# A nanobody on the helix and strand of a putative nucleotidyltransferase

The surface covered by the binder consisted of a helix bearing aromatic and aliphatic side chains, a neighbouring strand, and flanking loops with several acidic residues. It belonged to a putative nucleotidyltransferase from Cyanophyceae, of which the sequence may be just one domain. Every structure and outcome described here was predicted by computation, and none came from an assay.

Target sequence: MIQSISSAQLASYRAHGQKREQERREYQLLRQQKGWFVARQSAQILKQEFRAKRVKLFGSMLYLKRIHRESDLDIAVEGLIDCQYFQAVTRLLDLSDLSVDLVQVEHINTKLLTIINQEGVDL

Starting nanobody sequence: QVQLVESGGGVVQTGDSLMLSCTVSGHGFSIKVEGWFRQTPRKQREFVAAIMVEYDRLIYGNSVKGRFTVSRDNAKNMVYLRMNSLKPEDTAVYFCAVYVRPGGHPGRPGYKVYWGQGTQVTVSS

The two are predicted to dock like this:
């Protein structure tokens, strides 16, 4: 036997859902703000310590609605010498608890390069 | 959690060869880069060699190019450094390192760098 849900129960479910959605948006905003802050620090390090030519932020951190608990900080770098890659990524990972995906534009496929050039934000 | 254990270090003479091994253990991890570094007491940790798995490239530091070879055995999750024509300047503690996404979590776990404890290589004159 299927029982119908009362108007009061429905209103309670909707209020609970609205609270969960608000909490998700607040988390997304805070994580995006942290992501941008760490991205700017990362770019400063890459340019000053590793002599990188250009650094861009790309990926989910640019789009509030795409951000979730496991979202990477996606950083594209031009001019990072291959033998410095490990030192660079280690240095960036030490800045925060964010997962950093450091991408050298010299080595990626054309499709990803096009996305980074079109959507990426210079830092 | 990913763990790295180096082995194969020791005392050798100038001109000798030596092979270091690094066992990479853990479940379901995805390796982006794996490599070797070395450290002397008075210098910064120096890059030696790496396998950039994502790009299918081998890279070597200038001081070891032509003498050292990095390789891996995917079935055994092992990384190797074959060192030929060793010089006293190659004396150092050698560390393996990996840049990986650890496994065992739903979704997309974050990238991390893991380091081994190091193995001593000493090259006598």
């Amino acid at each position: 036997m299927i029982q119908s849900i009362s108007s009061a129960q429905l209103a309670s479910y909707r209020a609970h859902g609205q609270k969960r959605e608000q909490e998700r948006r607040e988390y997304q905003l805070l994580r995006q703000q942290k992501g941008w802050f760490v991205a700017r620090q990362s770019a400063q390090i890459l340019k000053q310590e590793f002599r990188a030519k250009r650094v861009k932020l790309f990926g989910s951190m640019l789009y509030l609605k795409r951000i979730h608990r496991e979202s990477d900080l996606d950083i594209a770098v031009e001019g990072l010498i291959d033998c410095q890659y490990f030192q660079a990524v280690t240095r960036l990972l030490d800045l925060s608890d964010l997962s950093v995906d450091l991408v050298q534009v010299e080595h990626i496929n054309t499709k990803l390069l096009t996305i980074i050039n079109q959507e990426g934000v210079d830092l | 959690q990913v763990q790295l254990v180096e082995s194969g270090g020791g005392v050798v003479q100038t001109g000798d060869s030596l092979m270091l091994s690094c066992t990479v253990s853990g479940h379901g991890f995805s390796i982006k880069v794996e490599g070797w570094f070395r450290q002397t007491p008075r210098k910064q940790r120096e890059f030696v060699a790496a396998i950039m798995v994502e790009y299918d490239r081998l890279i070597y530091g200038n001081s070891v190019k032509g003498r050292f070879t990095v390789s891996r055995d995917n079935a055994k999750n092992m990384v190797y450094l074959r060192m030929n024509s060793l010089k006293p300047e190659d004396t150092a503690v050698y560390f393996c390192a990996v840049y990986v996404r650890p496994g065992g979590h739903p979704g997309r776990p974050g990238y991390k760098v893991y380091w081994g404890q190091g193995t001593q290589v000493t090259v006598s004159s």

Numbering runs sequentially along each chain and follows no antibody scheme. At the start, the nanobody's Val33, Phe37, Ala97 and Tyr99 lay against the target helix around Phe86. Its Lys32, Arg57, Arg101 and Arg108 formed salt bridges with target aspartates. Each candidate carried one or two swaps in the nanobody and was compared with the baseline, the best design up to that point.

## The CDR loops across the helix and strand

The first candidate was Arg57Lys/Tyr99Arg. In CDR2, Arg57 had paired with target Asp82 and leaned on His107. In CDR3, Tyr99 had packed against target Tyr85, Phe86, Val89 and Leu93 and hydrogen-bonded to the backbone of Val100. Predicted affinity fell sharply, and the complex could not be modelled with confidence. Placing a charge among those nonpolar side chains was the likelier cause, although the swaps were not separated.

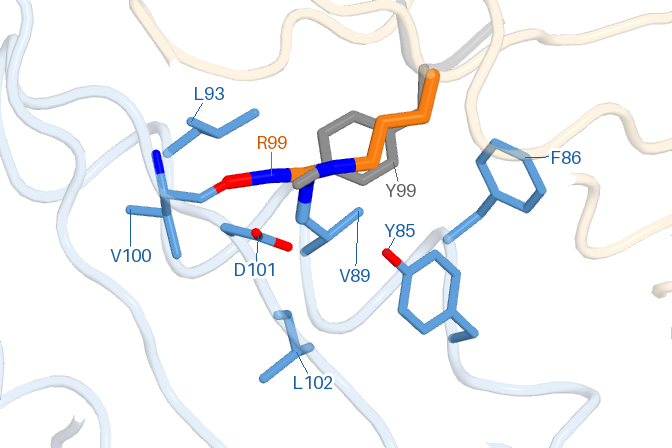
Tyr99Arg beside target Tyr85, Phe86, Val89, Leu93 and Val100, with the old side chain in gray, the new one in orange and target residues in blue. Each close-up shows one of several predicted models, with close polar atoms joined by dashes; a bond that most other predictions lack is treated as absent in the text.

His105Pro changed a CDR3 residue that had no steady contact with the target. This candidate scored above the starting design and became the baseline. Pro105 made no lasting contact either, though the nanobody's Met52 now reached target His107. Proline restricts the backbone and may have steadied the loop, but the contacts did little to explain the gain.

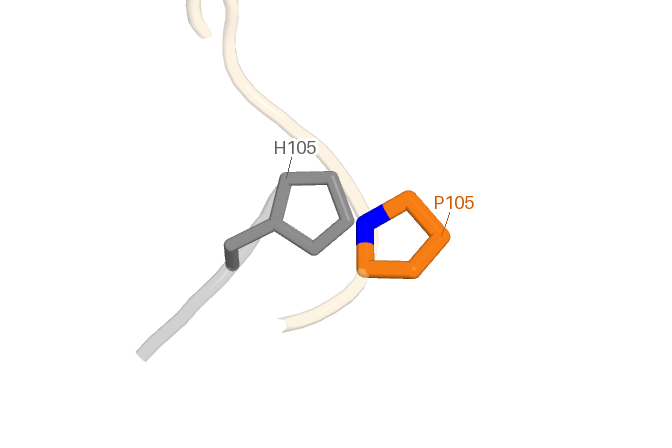
His105Pro, with the old binder laid onto the new pose and no target residue near enough to draw.

Val33Leu/Arg57Phe replaced a CDR1 valine resting on target Tyr85 and Phe86, and an arginine that in this baseline packed against and hydrogen-bonded to target His107. The modelled interface deteriorated greatly. Leu33 additionally reached target Val89, and Phe57 spread over Tyr85, Val103, Gln104, His107 and Ile108. However, the pose shifted and the nanobody's Ala97 left target Phe86, so the added bulk may have displaced a better fit.

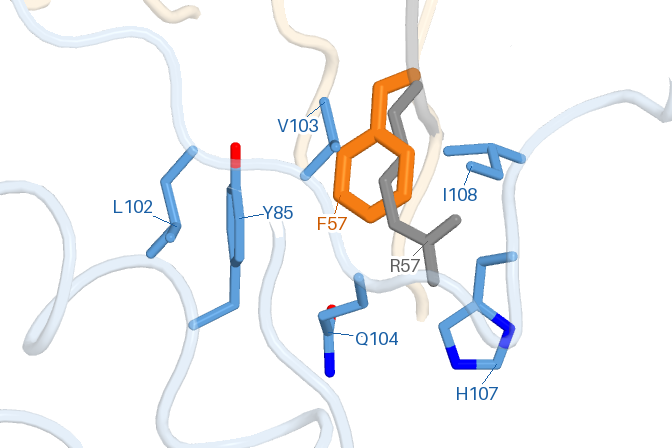
Arg57Phe near target Tyr85, Val103, Gln104, His107 and Ile108, with the old binder laid onto the new pose.

In Tyr55Val/Tyr99Ser, two rings gave way to small side chains. Tyr55 of CDR2 had touched target Ile108, while Tyr99 had linked the target's helix and strand. The candidate scored far below the baseline and had no reliable pose. Serine could neither cover the helix nor reach as far as tyrosine, which probably mattered, though Val55 may have contributed.

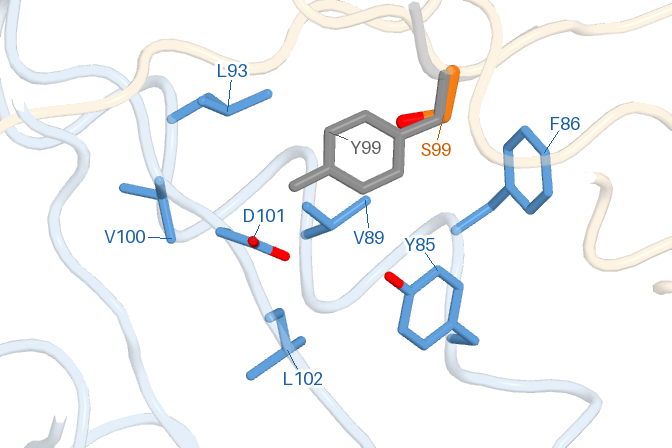
Tyr99Ser near target Tyr85, Phe86, Val89, Leu93 and Val100, with the variant laid onto the earlier design's pose.

Tyr111Arg altered a CDR3 residue that packed on target Asp101 and made a backbone hydrogen bond to Ser99. Predicted affinity fell. Arg111 kept both contacts, formed salt bridges with target Asp72 and Asp101, and hydrogen-bonded to the Val100 backbone, while the nanobody's Arg57 lost its hydrogen bond to target His107. Exposed salt bridges often repay little of the cost of shedding water, and a flat ring may have suited this spot better.

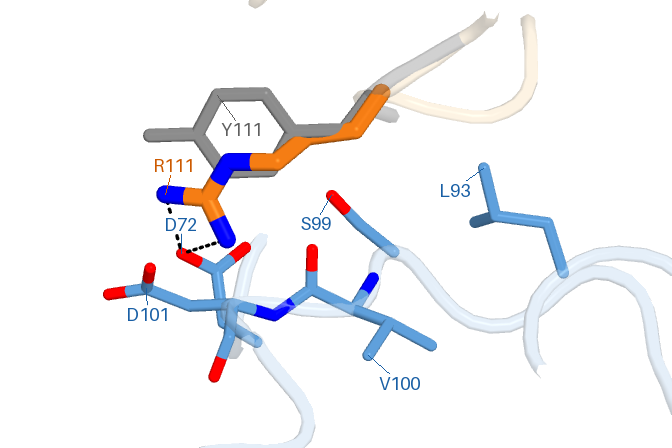
Tyr111Arg among target Asp72, Ser99, Val100 and Asp101.

Met52Arg/Pro106Arg came next. Met52 of CDR2 had rested on target His107, and Pro106 of CDR3 had no steady partner. The modelled interface improved, and both swaps entered the baseline. Arg52 packed on target Tyr85 and hydrogen-bonded to Gln104, whereas Arg106 stayed free. The nanobody's Phe37 gained target Gln87, although its Tyr55 left Ile108 and its Arg57 lost the bond to His107. Arginine's long stem and polar tip plausibly suited a ring beside an amide, but a contribution from Arg106 could not be excluded.

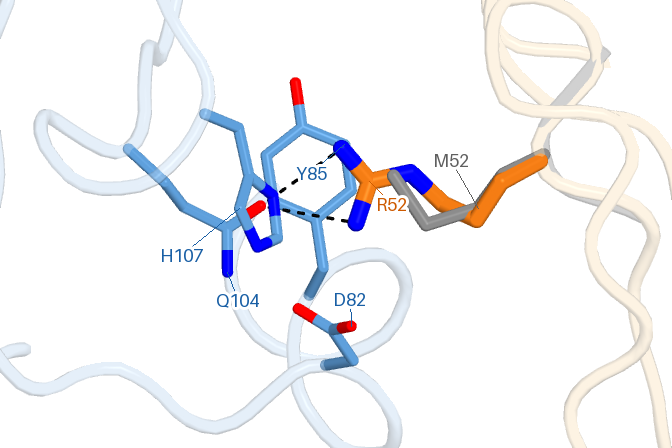
Met52Arg near target Asp82, Tyr85, Gln104 and His107, with the old binder laid onto the new pose.

## Where CDR3 met the strand

Val98Phe/Tyr99Asp changed adjacent residues. Val98 had only grazed target Phe86, while Tyr99 covered the helix and now hydrogen-bonded to the backbones of both Val100 and Leu102 in the target. A steep fall in predicted affinity followed. Phe98 remained marginal. Asp99 hydrogen-bonded to target Tyr85 and still touched Phe86, but lost Val89, Leu93 and both backbone bonds. A short, charged side chain seemed poorly matched to this largely nonpolar site.

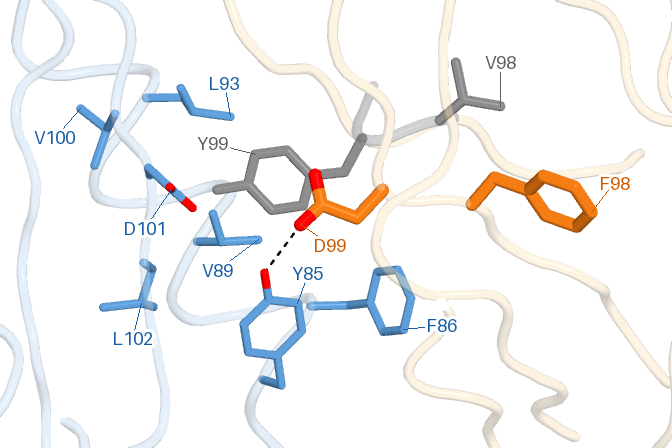
Val98Phe/Tyr99Asp beside target Tyr85, Phe86, Val89, Leu93, Val100 and Leu102.

Tyr111Arg/Lys112Ala removed a ring then lying on target Val100 and Asp101, along with a lysine that just brushed target Leu93. It scored well below the baseline. This time Arg111 found no steady partner, and Ala112 hardly met Leu93. The salt bridges seen earlier thus did not recur, which again suggested that arginine was a poor substitute for the ring, although the cost of Ala112 was unknown.

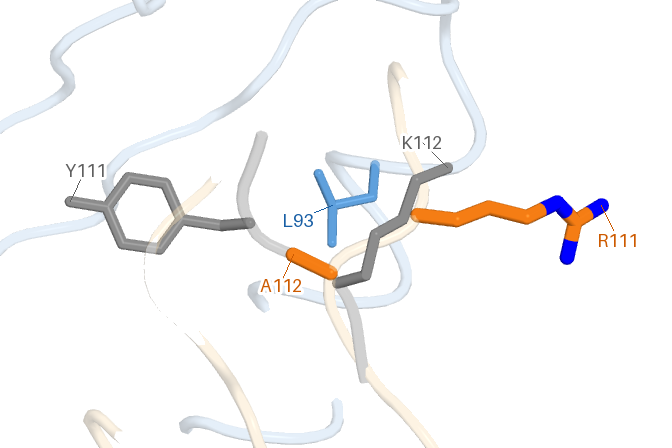
Tyr111Arg/Lys112Ala near target Leu93, with the old binder laid onto the new pose.

Tyr99Asp/Tyr111Asp exchanged both the tyrosine spanning helix and strand and the one on target Val100 and Asp101. The modelled interface deteriorated severely. In a shifted pose, Asp99 touched only target Tyr85 and Val89, and Asp111 held no steady contact. Besides the lost aromatic packing, repulsion from target Asp72 and Asp101 may have played a part.

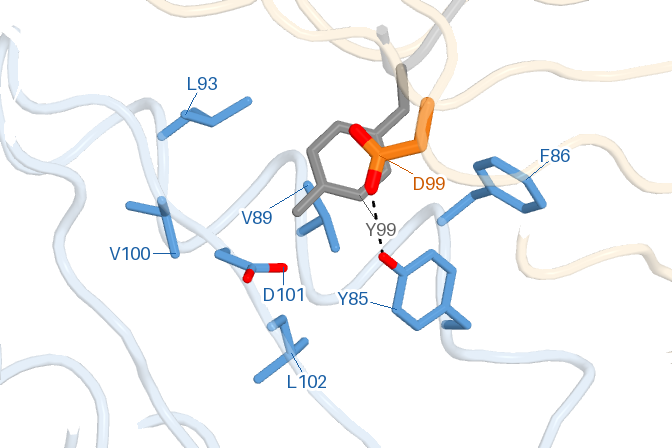
Tyr99Asp near target Tyr85, Phe86, Val89, Val100 and Asp101.

Tyr99Phe/Gly107Val deleted the hydroxyl from the tyrosine bonded to the target strand and enlarged a CDR3 glycine that skimmed target Glu70. Predicted affinity dropped. Phe99 packed on target Phe86, Val89 and Thr90 without either backbone bond, and Val107 had no stable partner. The pose moved, breaking the salt bridge from the nanobody's Lys32 to target Asp101. The hydroxyl may have held the ring in register, though losing a flexible glycine could also have disturbed the loop.

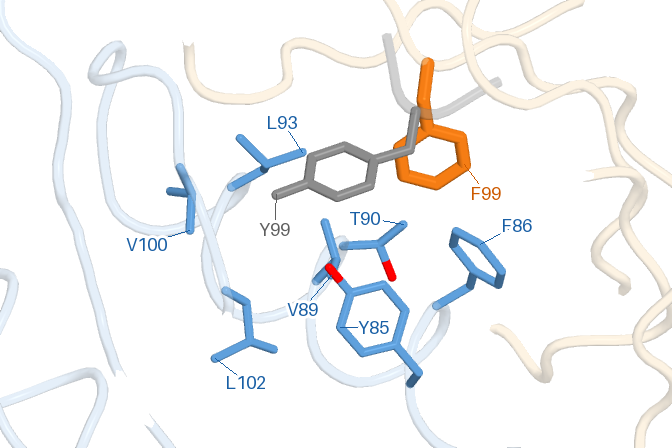
Tyr99Phe beside target Phe86, Val89, Thr90, Val100 and Leu102.

## The helix face around target Tyr85 and Phe86

Ala50Leu/Val113Tyr enlarged a CDR2 alanine with no steady contact and a CDR3 valine that sat on target Phe86 and Thr90. The candidate scored far below the baseline, and no dependable pose emerged. Crowding against the helix was a reasonable guess, but it could not be assigned to either swap.

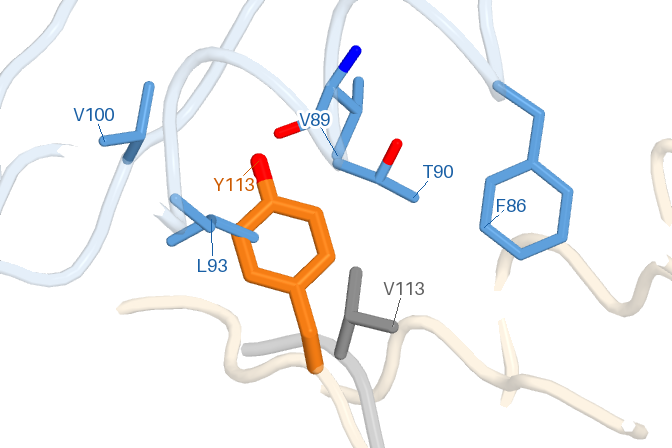
Val113Tyr near target Phe86, Val89, Thr90 and Leu93, with the variant laid onto the earlier design's pose.

In Arg52His/Arg108Gly, the first arginine had engaged target Tyr85 and Gln104, and the second had made a backbone hydrogen bond to target Glu70. The modelled interface deteriorated. His52 scarcely reached either partner, and Gly108 only skimmed Glu70. Histidine was probably too short for the job, and glycine may also have loosened CDR3.

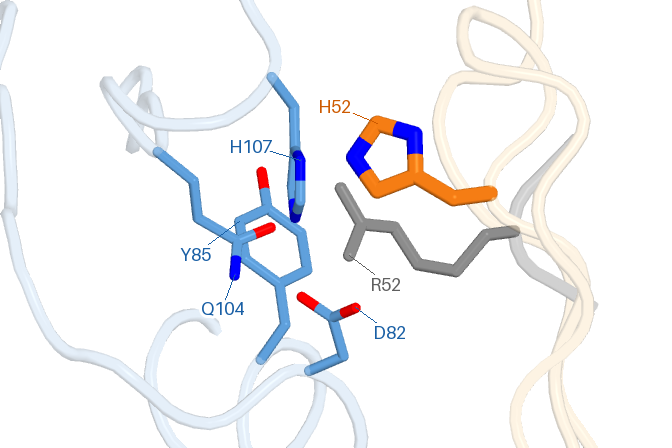
Arg52His near target Asp82, Tyr85, Gln104 and His107.

Ala97Phe enlarged a small residue at the base of CDR3 that packed on target Phe86. Predicted affinity fell a long way. Phe97 made no steady contact, and the nanobody shifted, its Lys32 leaving target Asp101 and its Val33 leaving Tyr85. This single swap suggested that alanine left room for the target's ring, room that a bulky side chain took away.

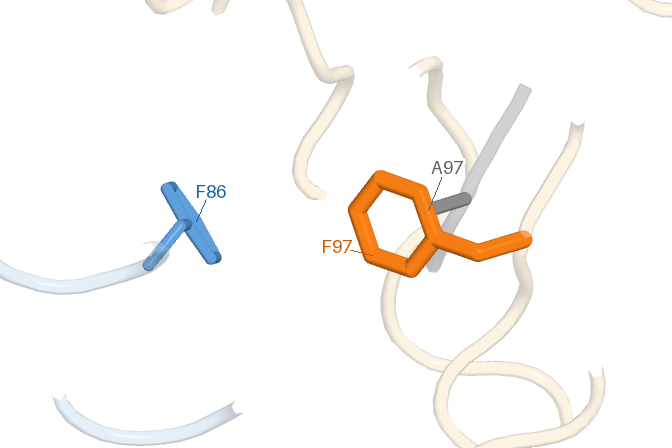
Ala97Phe beside target Phe86.

Ala97Tyr/Lys112Leu changed the same alanine on target Phe86, together with the lysine at the edge of target Leu93. It too scored far below the baseline, and its placement on the target was uncertain. Given the result with phenylalanine, the ring at position 97 was probably enough to account for this.

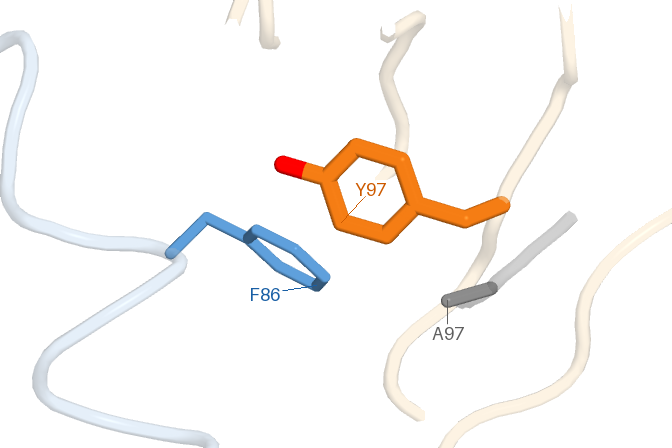
Ala97Tyr beside target Phe86.

Arg52Thr/Lys112Val put short, branched residues in place of the arginine on target Tyr85 and Gln104 and the lysine near target Leu93. The modelled interface deteriorated drastically, leaving no trustworthy pose. Threonine, like histidine, presumably lacked arginine's reach. Lys112 was never swapped alone, so its share remained unresolved.

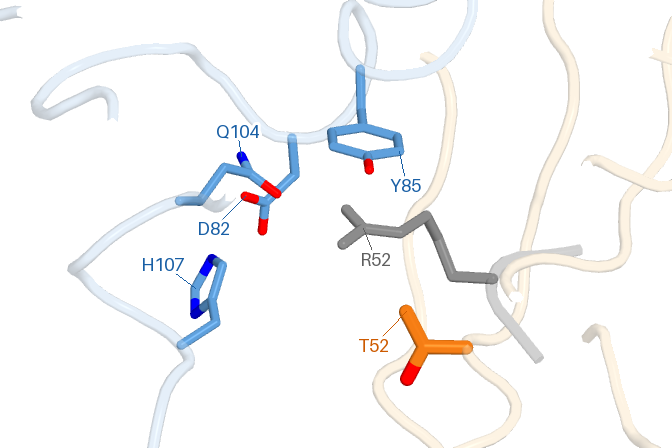
Arg52Thr near target Asp82, Tyr85, Gln104 and His107.

Val33Pro acted on the valine that touched target Tyr85 and Phe86. The fall in predicted affinity was large. Pro33 retained only Phe86, and as the pose shifted the nanobody lost the contacts of Lys32 with target Asp101, Ala97 with Phe86 and Tyr99 with Tyr85. Proline may have distorted the CDR1 backbone. Together with the leucine candidate, this suggested a site sensitive to shape.

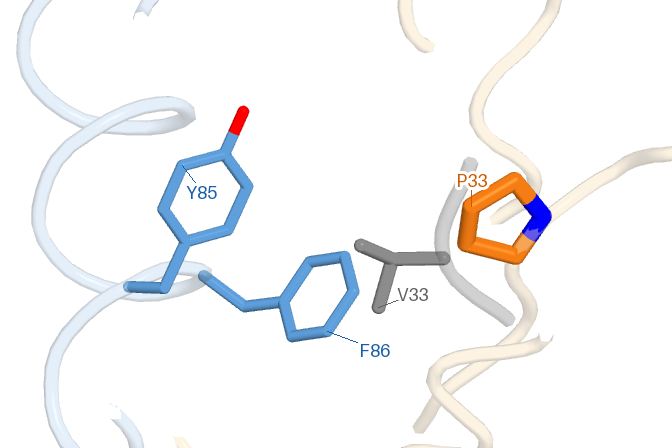
Val33Pro beside target Tyr85 and Phe86.

## The rim near target Glu70, Asp82 and His107

Arg57Lys/Arg108Pro replaced one arginine that was salt-bridged to target Asp82 and another whose backbone bonded to target Glu70. Predicted affinity rose, making this the new baseline. Lys57 preserved the salt bridge, while Pro108 had no steady contact. The nanobody's Tyr111 gained a hydrogen bond to target Asp101, and its Val113 left Phe86. Proline may have stiffened CDR3, though neither swap was tested alone. Since lysine was tolerated here, Tyr99Arg looked all the more responsible for the first candidate's result.

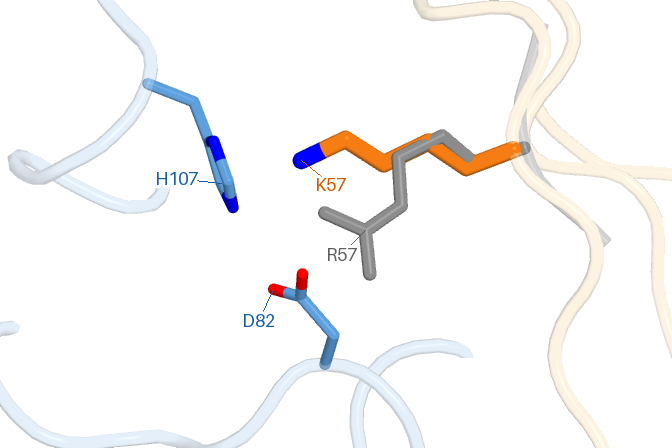
Arg57Lys beside target Asp82 and His107.

Tyr55Ile changed the ring that rested on target His107. The candidate scored about level with the baseline, which was retained. Ile55 packed on both Asp82 and His107 of the target. Elsewhere, gains and losses appeared to offset each other: the nanobody's Arg52 gained a bond to the target Asp82 backbone, for example, while its Tyr99 lost Leu93. An aromatic ring therefore seemed unnecessary at position 55.

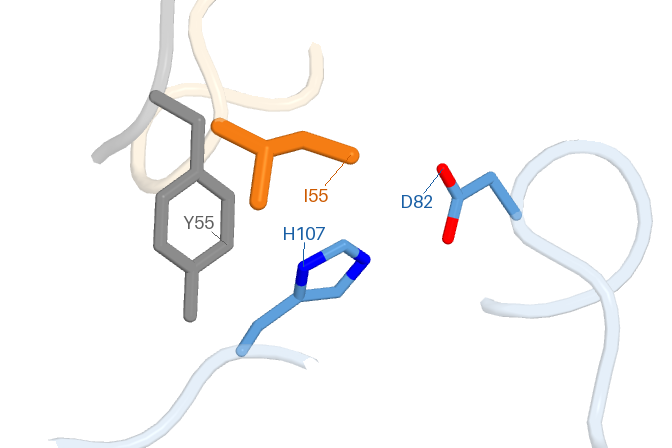
Tyr55Ile beside target Asp82 and His107.

## What the target asked of a binder

The best design carried Met52Arg/Arg57Lys/His105Pro/Pro106Arg/Arg108Pro. It scored far above the starting nanobody, and its interface was predicted with confidence.

Final nanobody sequence: QVQLVESGGGVVQTGDSLMLSCTVSGHGFSIKVEGWFRQTPRKQREFVAAIRVEYDKLIYGNSVKGRFTVSRDNAKNMVYLRMNSLKPEDTAVYFCAVYVRPGGPRGPPGYKVYWGQGTQVTVSS

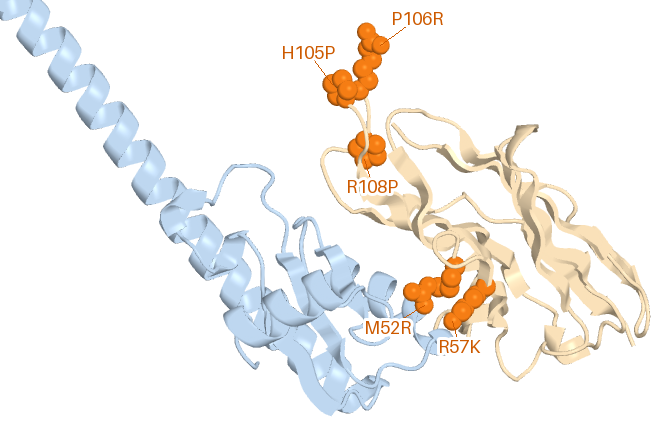
The whole final complex, with the target in pale blue, the binder in pale orange and side chains that differ from the start as orange spheres.

The predictions favored a close fit around target Phe86, supplied by the nanobody's compact Val33, Ala50 and Ala97 and its framework residues Phe37 and Phe47, with Val113 farther along the helix. They favored tyrosine at nanobody position 99, where the ring covered the helix and the hydroxyl could reach the strand backbone. Every candidate lacking it scored below its baseline, although each carried another swap too. Tyrosine was also preferred at position 111, over target Val100 and Asp101.

Around this centre, the favored nanobody residues were long and basic: Arg52 against target Tyr85 and Gln104, Lys57 against Asp82, and Lys32 against Asp101. Position 55 accepted either tyrosine or isoleucine. Prolines at 105 and 108 featured in improved designs without steady target contact, perhaps by shaping CDR3.

The predictions argued against bulk at nanobody position 97, proline at 33, charged replacements for the two CDR3 tyrosines at 99 and 111, and probably short side chains at 52. Extra salt bridges or wider packing did not by themselves raise predicted affinity, and every candidate whose pose shifted scored below its baseline.